# Substitutions in an antibody Fv against a C-type cytochrome

The target was a C-type cytochrome from unclassified Betaproteobacteria.

Target sequence: MRQIGLIAVLAGLGWTPLVHAQAEAVLKKDGCLKCHSVSAEKDGPSYKSVATKYKGNKEAMGKLEGELKKGMVGDKKHAAFKGSDAELKQVVEYILSR

Starting Fv, numbered sequentially along each chain: VH: EVQLEQSGAELMKPGASVKISCKATGYTFTGHTMEWIKQRPGHSLEWIGEIEPYNGSTYYNEKVKGKVTFTADASSNTAYMQLSSLTSEDSAVYYCARVGLLGRYWGQGTTLTVSS VL: DIELTQSPATLSVTPGDSVSLSCRASQSVDFKLHWYQQKSHESPRLLIKYADNLLSGIPSRFSGSGSGTDFTLSINSVETEDFGVYFCQQRNDYPFTFGGGTKLDIK

All structures and binding changes described here were predicted by computation, not observed in experiments.

## 1. Heavy 99, light 92 and light 96

The first mutant changed heavy valine 99 to tyrosine, light asparagine 92 to glutamine and light phenylalanine 96 to glutamine. Val99, in CDR-H3, had packed against target Lys42 and Asp43. In CDR-L3, Phe96 had rested on target Lys34, which Asn92 only grazed.

The mutant was predicted to bind more weakly than the starting design. Tyr99 packed only on Asp43, Gln92 remained peripheral and Gln96 lost contact. Reduced packing on the lysines may explain this, though no substitution was isolated.

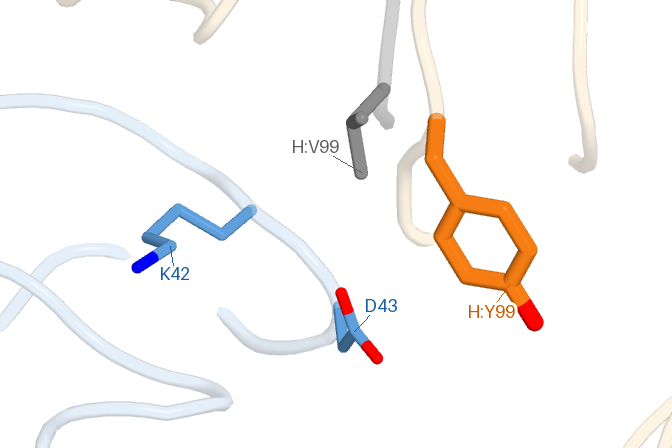
Heavy valine 99 to tyrosine beside target Lys42 and Asp43, with the old side chain gray, the new one orange and target residues blue. The close-ups each come from a single predicted structure, whose polar contacts are dashed; a bond that most other predictions lack is treated as absent in the text.

## 2. Heavy 33

Heavy threonine 33 to valine altered a CDR-H1 residue that made a backbone-to-backbone hydrogen bond with target Glu41.

The substitution was expected to enhance affinity, and this mutant became the best design so far. Val33 kept the bond and added packing against target Lys42. Replacing a hydroxyl with a methyl probably suited the lysine's hydrocarbon stem.

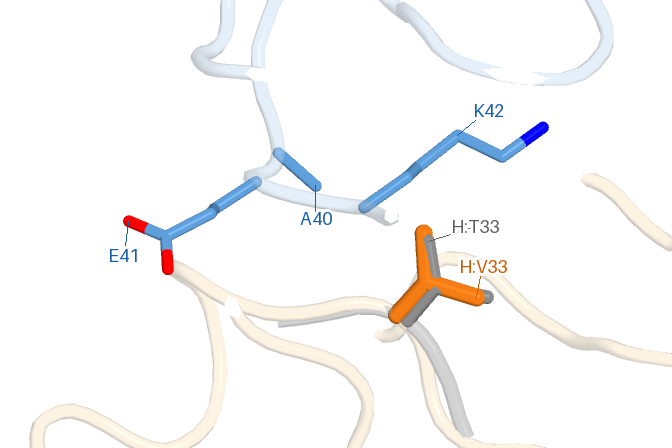
Heavy threonine 33 to valine near target Ala40, Glu41 and Lys42.

## 3. Heavy 102

Heavy leucine 102, in CDR-H3, had no lasting target contact and was changed to threonine.

Predicted binding stayed about level with the best design so far, so the substitution was dropped. Thr102 also stayed clear of the target. Elsewhere, heavy Glu52 lost a hydrogen bond to target Ser37, apparently at little cost.

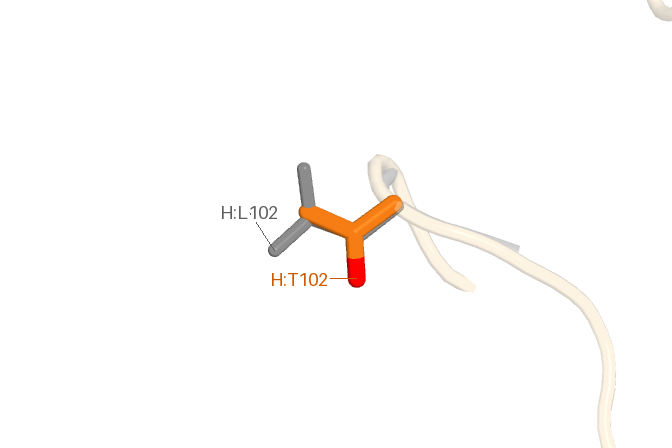
Heavy leucine 102 to threonine, with no target residue close enough to draw.

## 4. Heavy 50

Heavy glutamate 50 to lysine replaced the CDR-H2 residue that formed a salt bridge with target Lys42.

This mutant was predicted to bind far more weakly and was discarded. Lys50 packed against Lys42, bringing positive charges together, and light Tyr94 lost its hydrogen bond to that same target residue. Attraction had probably turned into repulsion.

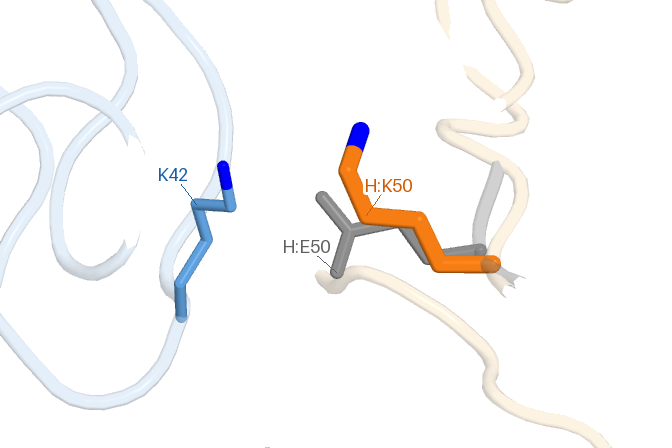
Heavy glutamate 50 to lysine beside target Lys42.

## 5. Light 50

Light tyrosine 50, a CDR-L2 residue that brushed target Asp43 and Lys77, was changed to leucine.

The substitution was expected neither to help nor to hurt, and was not kept. Leu50 only skimmed Lys77, while light Lys49 gained a hydrogen bond to the Asp43 backbone. The aromatic ring seemed dispensable.

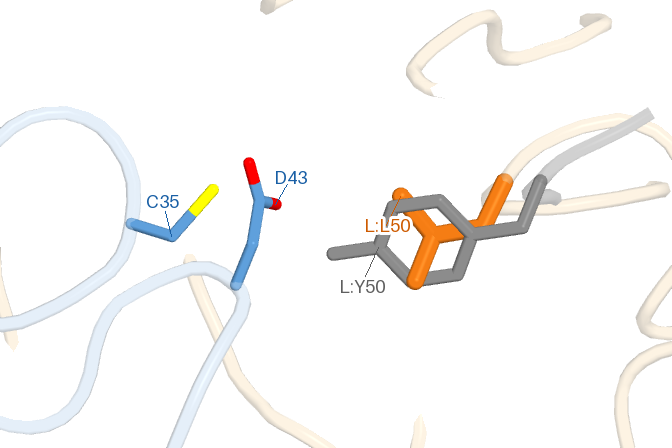
Light tyrosine 50 to leucine near target Cys35 and Asp43.

## 6. Light 92

Light asparagine 92 to phenylalanine placed a ring at a position in marginal contact with target Lys34.

Predicted affinity hardly moved, and Asn92 stayed. Phe92 made no closer contact, suggesting that the added bulk found nothing to pack against. Light Arg91 also stopped packing on target Asp43.

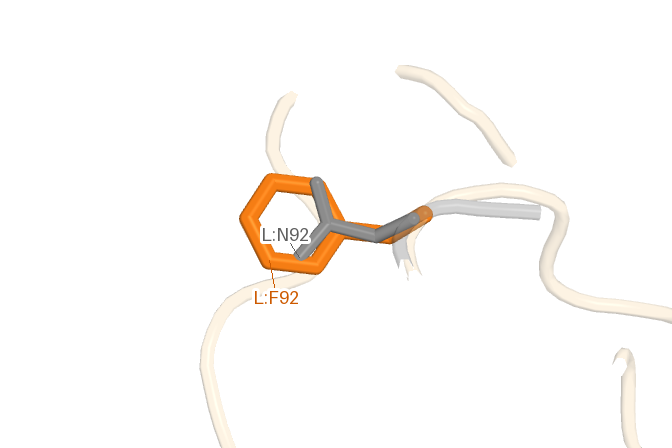
Light asparagine 92 to phenylalanine, with no target residue close enough to draw.

## 7. Heavy 99, light 31 and light 50

This mutant combined heavy valine 99 to aspartate, light phenylalanine 31 to methionine and light tyrosine 50 to lysine. Val99 had packed on target Lys42 and Asp43, and Phe31, in CDR-L1, on target Lys77, His78 and Ala79. Tyr50 had been peripheral.

The combination was expected to hurt and was rejected. Asp99 hydrogen-bonded to the Asp43 backbone but brought like charges together, Met31 no longer packed on Ala79, and Lys50 only grazed Asp43. Repulsion and lost packing may have outweighed the new hydrogen bonds that formed around Lys42 and Asp43.

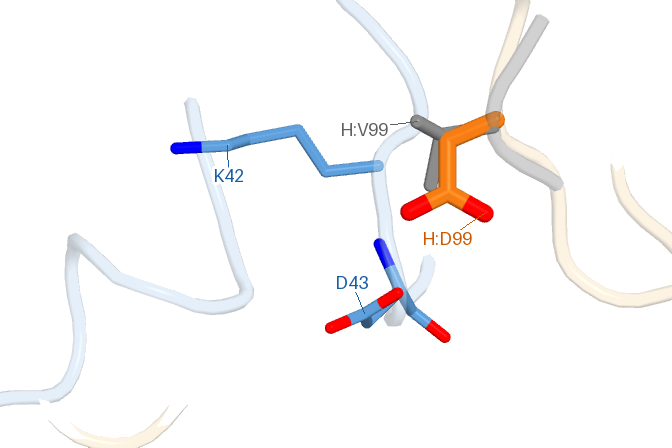
Heavy valine 99 to aspartate beside target Lys42 and Asp43.

## 8. Heavy 50, heavy 101 and light 91

Heavy glutamate 50 to phenylalanine was tried with heavy leucine 101 to aspartate and light arginine 91 to histidine. Glu50 and Arg91 (CDR-L3) had formed salt bridges with target Lys42 and Asp43, respectively. Leu101 (CDR-H3) had packed on target Glu41, Gly44 and Pro45, with a backbone hydrogen bond to Glu41.

Together they were expected to reduce affinity, and none was retained. Phe50 scarcely reached Lys42, which also lost its bond to light Tyr94. Asp101 kept the packing but set a negative charge beside Glu41, and His91 hydrogen-bonded to Asp43. Poorer charge pairing was a plausible cause, despite new hydrogen bonds nearby.

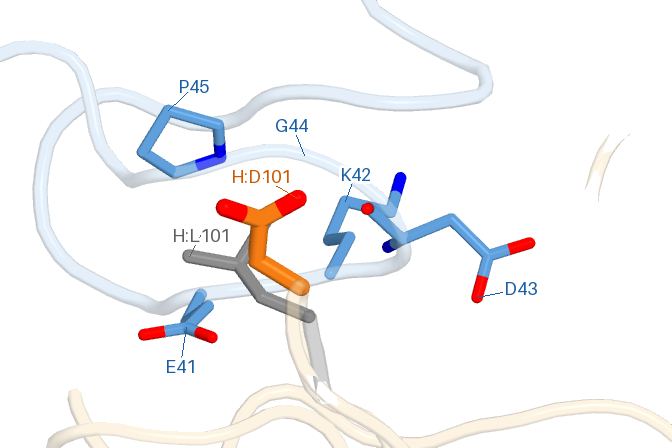
Heavy leucine 101 to aspartate beside target Glu41 through Pro45.

## 9. Heavy 99, light 31 and light 52

The substitutions were heavy valine 99 to lysine, light phenylalanine 31 to threonine and light aspartate 52 to serine. Val99 had lain against target Lys42 and Asp43, and Phe31 against target Lys77 through Ala79. Asp52, in CDR-L2, had formed a salt bridge with Lys77.

The mutant was predicted to bind much more weakly and was set aside. Lys99 placed a positive charge beside Lys42, Thr31 only brushed Lys77, and Ser52 lost contact. Repulsion and a loosened hold on the Lys77 loop may both have contributed.

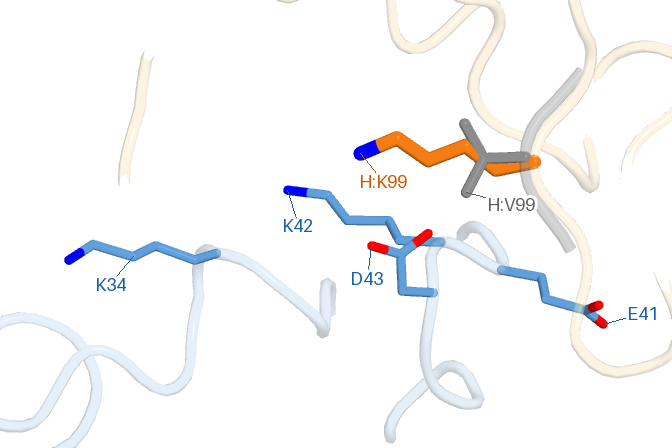
Heavy valine 99 to lysine near target Lys34, Glu41, Lys42 and Asp43.

## 10. Light 91

Light arginine 91, which packed on target Asp43 and formed a salt bridge with it, was changed to asparagine.

Predicted binding was essentially unchanged, and Arg91 remained. Asn91 hydrogen-bonded to Asp43, so a neutral polar partner appeared sufficient here.

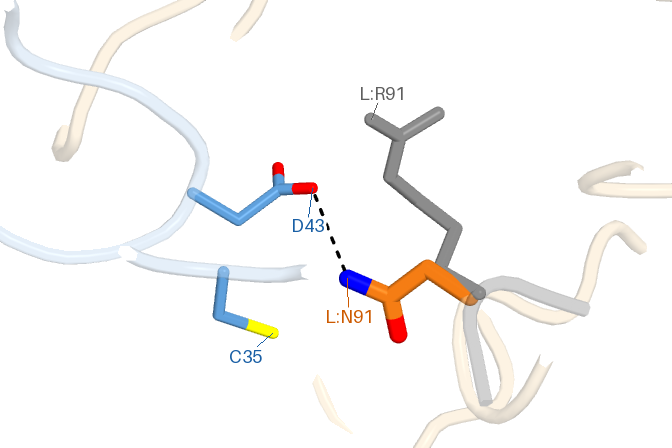
Light arginine 91 to asparagine near target Cys35 and Asp43.

## 11. Heavy 33

Heavy valine 33 to alanine shortened the residue that packed on target Lys42 and bonded through its backbone to target Glu41.

Little change in affinity was expected, and Val33 was kept. Ala33 preserved the backbone bond but lost the packing, while heavy His32 lost a hydrogen bond to Glu41. Valine's earlier advantage may therefore have owed more to removing threonine's hydroxyl than to touching Lys42.

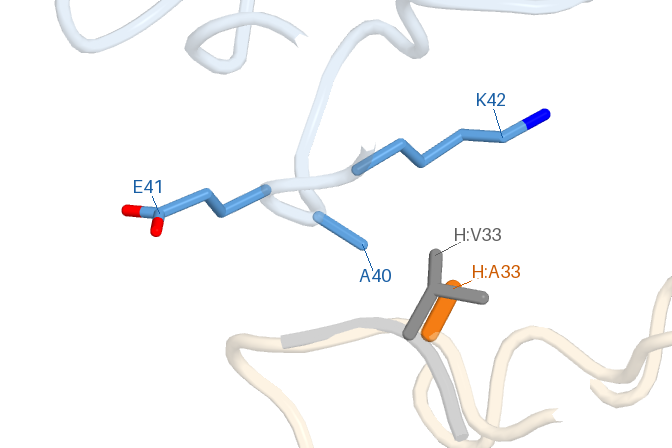
Heavy valine 33 to alanine near target Ala40, Glu41 and Lys42.

## 12. Heavy 54

Heavy tyrosine 54, which packed on target Ser39 from CDR-H2, was changed to phenylalanine.

The mutant was predicted to bind about as tightly as the best design so far and did not replace it. Phe54 still packed on Ser39, suggesting that the hydroxyl added little.

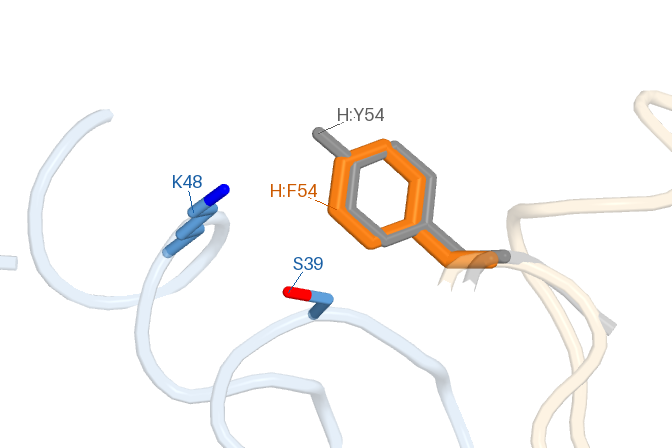
Heavy tyrosine 54 to phenylalanine near target Ser39 and Lys48.

## 13. Light 50

Light tyrosine 50 to aspartate put an acid where the ring had skimmed target Asp43 and Lys77.

The predicted effect was negligible, and Tyr50 stayed. Asp50 grazed Lys77 without forming a salt bridge, probably lying too far away for its charge to matter.

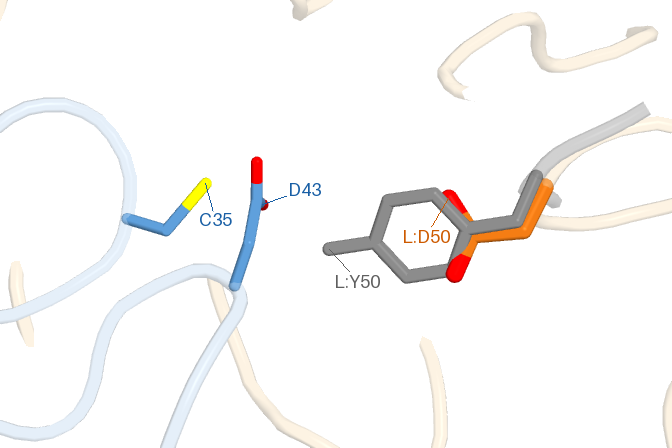
Light tyrosine 50 to aspartate near target Cys35 and Asp43.

## 14. Heavy 54, heavy 101 and light 92

This mutant changed heavy tyrosine 54 to glycine, heavy leucine 101 to isoleucine and light asparagine 92 to aspartate. Tyr54 had rested on target Ser39, and Leu101 on target Glu41, Gly44 and Pro45. Asn92 had brushed target Lys34.

It was predicted to bind more tightly and became the best design so far, with all three substitutions carried forward. Gly54 lost contact, Ile101 kept leucine's packing and backbone bond, and Asp92 remained marginal. Heavy His32 lost its hydrogen bond to Glu41, and light Arg91 its packing on target Asp43. These contacts did not explain the gain, and no single substitution could be credited.

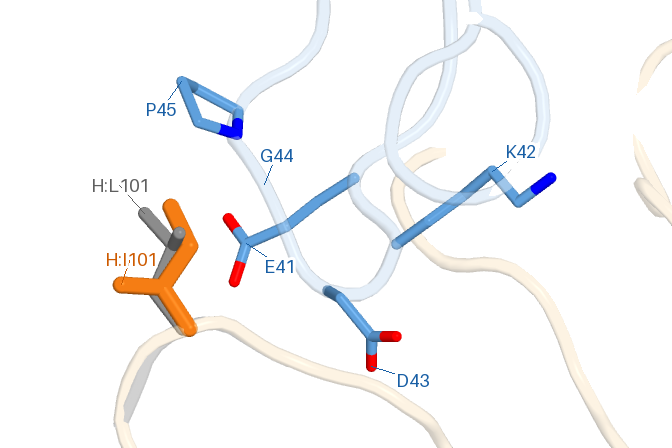
Heavy leucine 101 to isoleucine beside target Glu41 through Pro45.

## 15. Heavy 31

Heavy glycine 31, in CDR-H1, made a backbone-to-backbone hydrogen bond with target Glu41 and was changed to tyrosine.

Predicted affinity held steady, and Gly31 was retained. Tyr31 made the same bond and added nothing, as might be expected of a contact that needs no side chain.

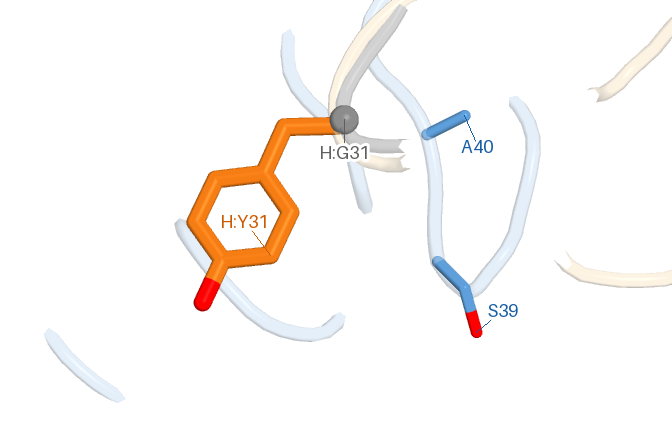
Heavy glycine 31 to tyrosine near target Ser39 and Ala40.

## 16. Light 92

Light aspartate 92 to glutamate lengthened an acid on the fringe of target Lys34.

No appreciable change in binding was predicted, so Asp92 stayed. Glu92 still only grazed Lys34; the extra reach seemed insufficient for a salt bridge.

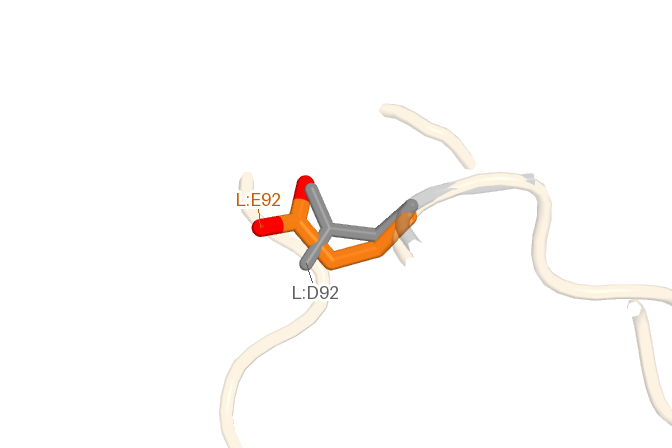
Light aspartate 92 to glutamate, with no target residue close enough to draw.

## 17. Heavy 55, light 32 and light 50

Heavy asparagine 55 to glutamine accompanied light lysine 32 to isoleucine and light tyrosine 50 to lysine. Asn55 (CDR-H2) had made no lasting contact, while Lys32 (CDR-L1) had brushed target Ala79 and Tyr50 target Asp43.

The set was expected to leave affinity about the same and was not adopted. Gln55 skimmed target Ser39, Ile32 lost contact and Lys50 grazed target Lys77, while light Arg91 packed on Asp43 again. The substituted positions were probably too peripheral to matter much.

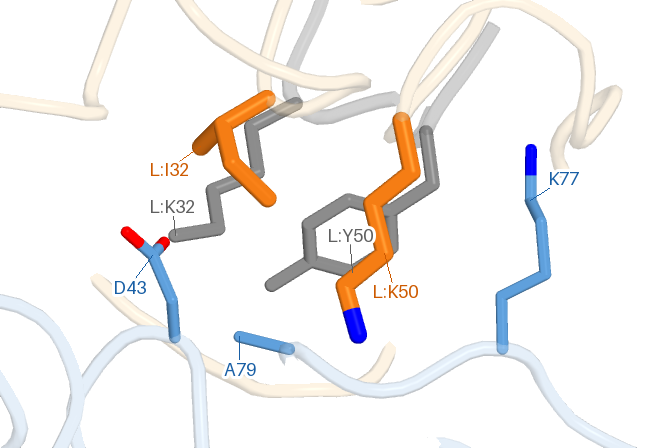
Light tyrosine 50 to lysine and light lysine 32 to isoleucine near target Asp43, Lys77 and Ala79.

## 18. Light 30, light 93 and light 96

In the light chain, aspartate 30 to proline was combined with aspartate 93 to leucine and phenylalanine 96 to isoleucine. Asp30 (CDR-L1) had grazed target Ala79. Asp93 (CDR-L3) had formed a salt bridge with target Lys34, against which Phe96 packed.

The combination was expected to reduce affinity sharply and was discarded. Pro30 and Ile96 lost contact, Leu93 scarcely reached Lys34, and light Phe31 stopped packing on Ala79. Depriving Lys34 of its charge partner and a neighboring ring was a likely cause, although proline may also have disturbed CDR-L1.

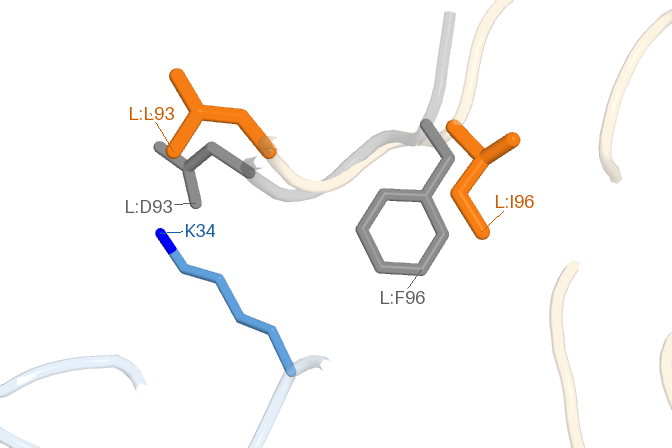
Light aspartate 93 to leucine and light phenylalanine 96 to isoleucine beside target Lys34.

## The final design

Mutant 14 was the best overall, differing from the start at heavy Val33, Gly54 and Ile101 and light Asp92. It was predicted to bind far more tightly than the starting design, with a confidently modelled interface.

Final sequence: VH: EVQLEQSGAELMKPGASVKISCKATGYTFTGHVMEWIKQRPGHSLEWIGEIEPGNGSTYYNEKVKGKVTFTADASSNTAYMQLSSLTSEDSAVYYCARVGILGRYWGQGTTLTVSS VL: DIELTQSPATLSVTPGDSVSLSCRASQSVDFKLHWYQQKSHESPRLLIKYADNLLSGIPSRFSGSGSGTDFTLSINSVETEDFGVYFCQQRDDYPFTFGGGTKLDIK

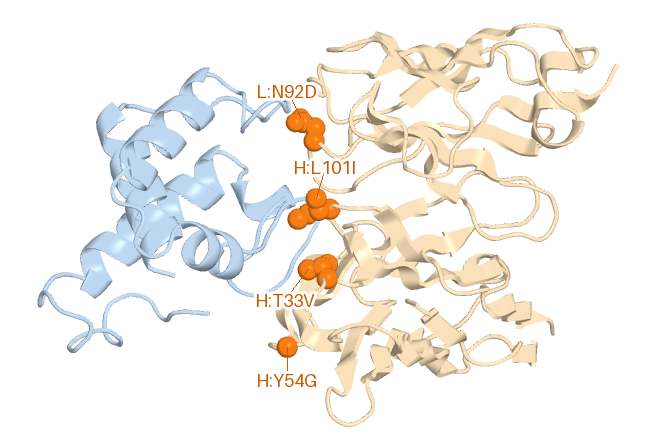
The whole final complex, with the target pale blue, the binder pale orange and side chains that differ from the start as orange spheres.

## What this target wants from a binder

The predictions favored acidic partners for the target's lysines, with nonpolar packing alongside. Target Lys42 paired with heavy Glu50 and was flanked by heavy Val33, heavy Val99 and light Tyr94. Target Lys34, on a helix, paired with light Asp93 and packed against light Tyr94 and Phe96. Target Lys77 paired with light Asp52, while light Phe31 covered its loop. Support was clearest for Glu50, since the other acids were replaced only in combinations.

Target Glu41 was held by backbone hydrogen bonds from heavy 31, 33 and 101. The predictions favored a small nonpolar residue at heavy 33, and the better designs had a branched hydrophobic one at heavy 101, over target Gly44 and Pro45. Target Asp43 accepted either arginine or asparagine at light 91. Heavy 31, 54 and 102 and light 50 and 92 tolerated variation.

The clearest thing to avoid was a positive charge facing Lys42. Predicted binding was also weaker in combinations that put an acid beside Glu41 or Asp43, replaced heavy Val99, or removed the rings at light 31 or 96.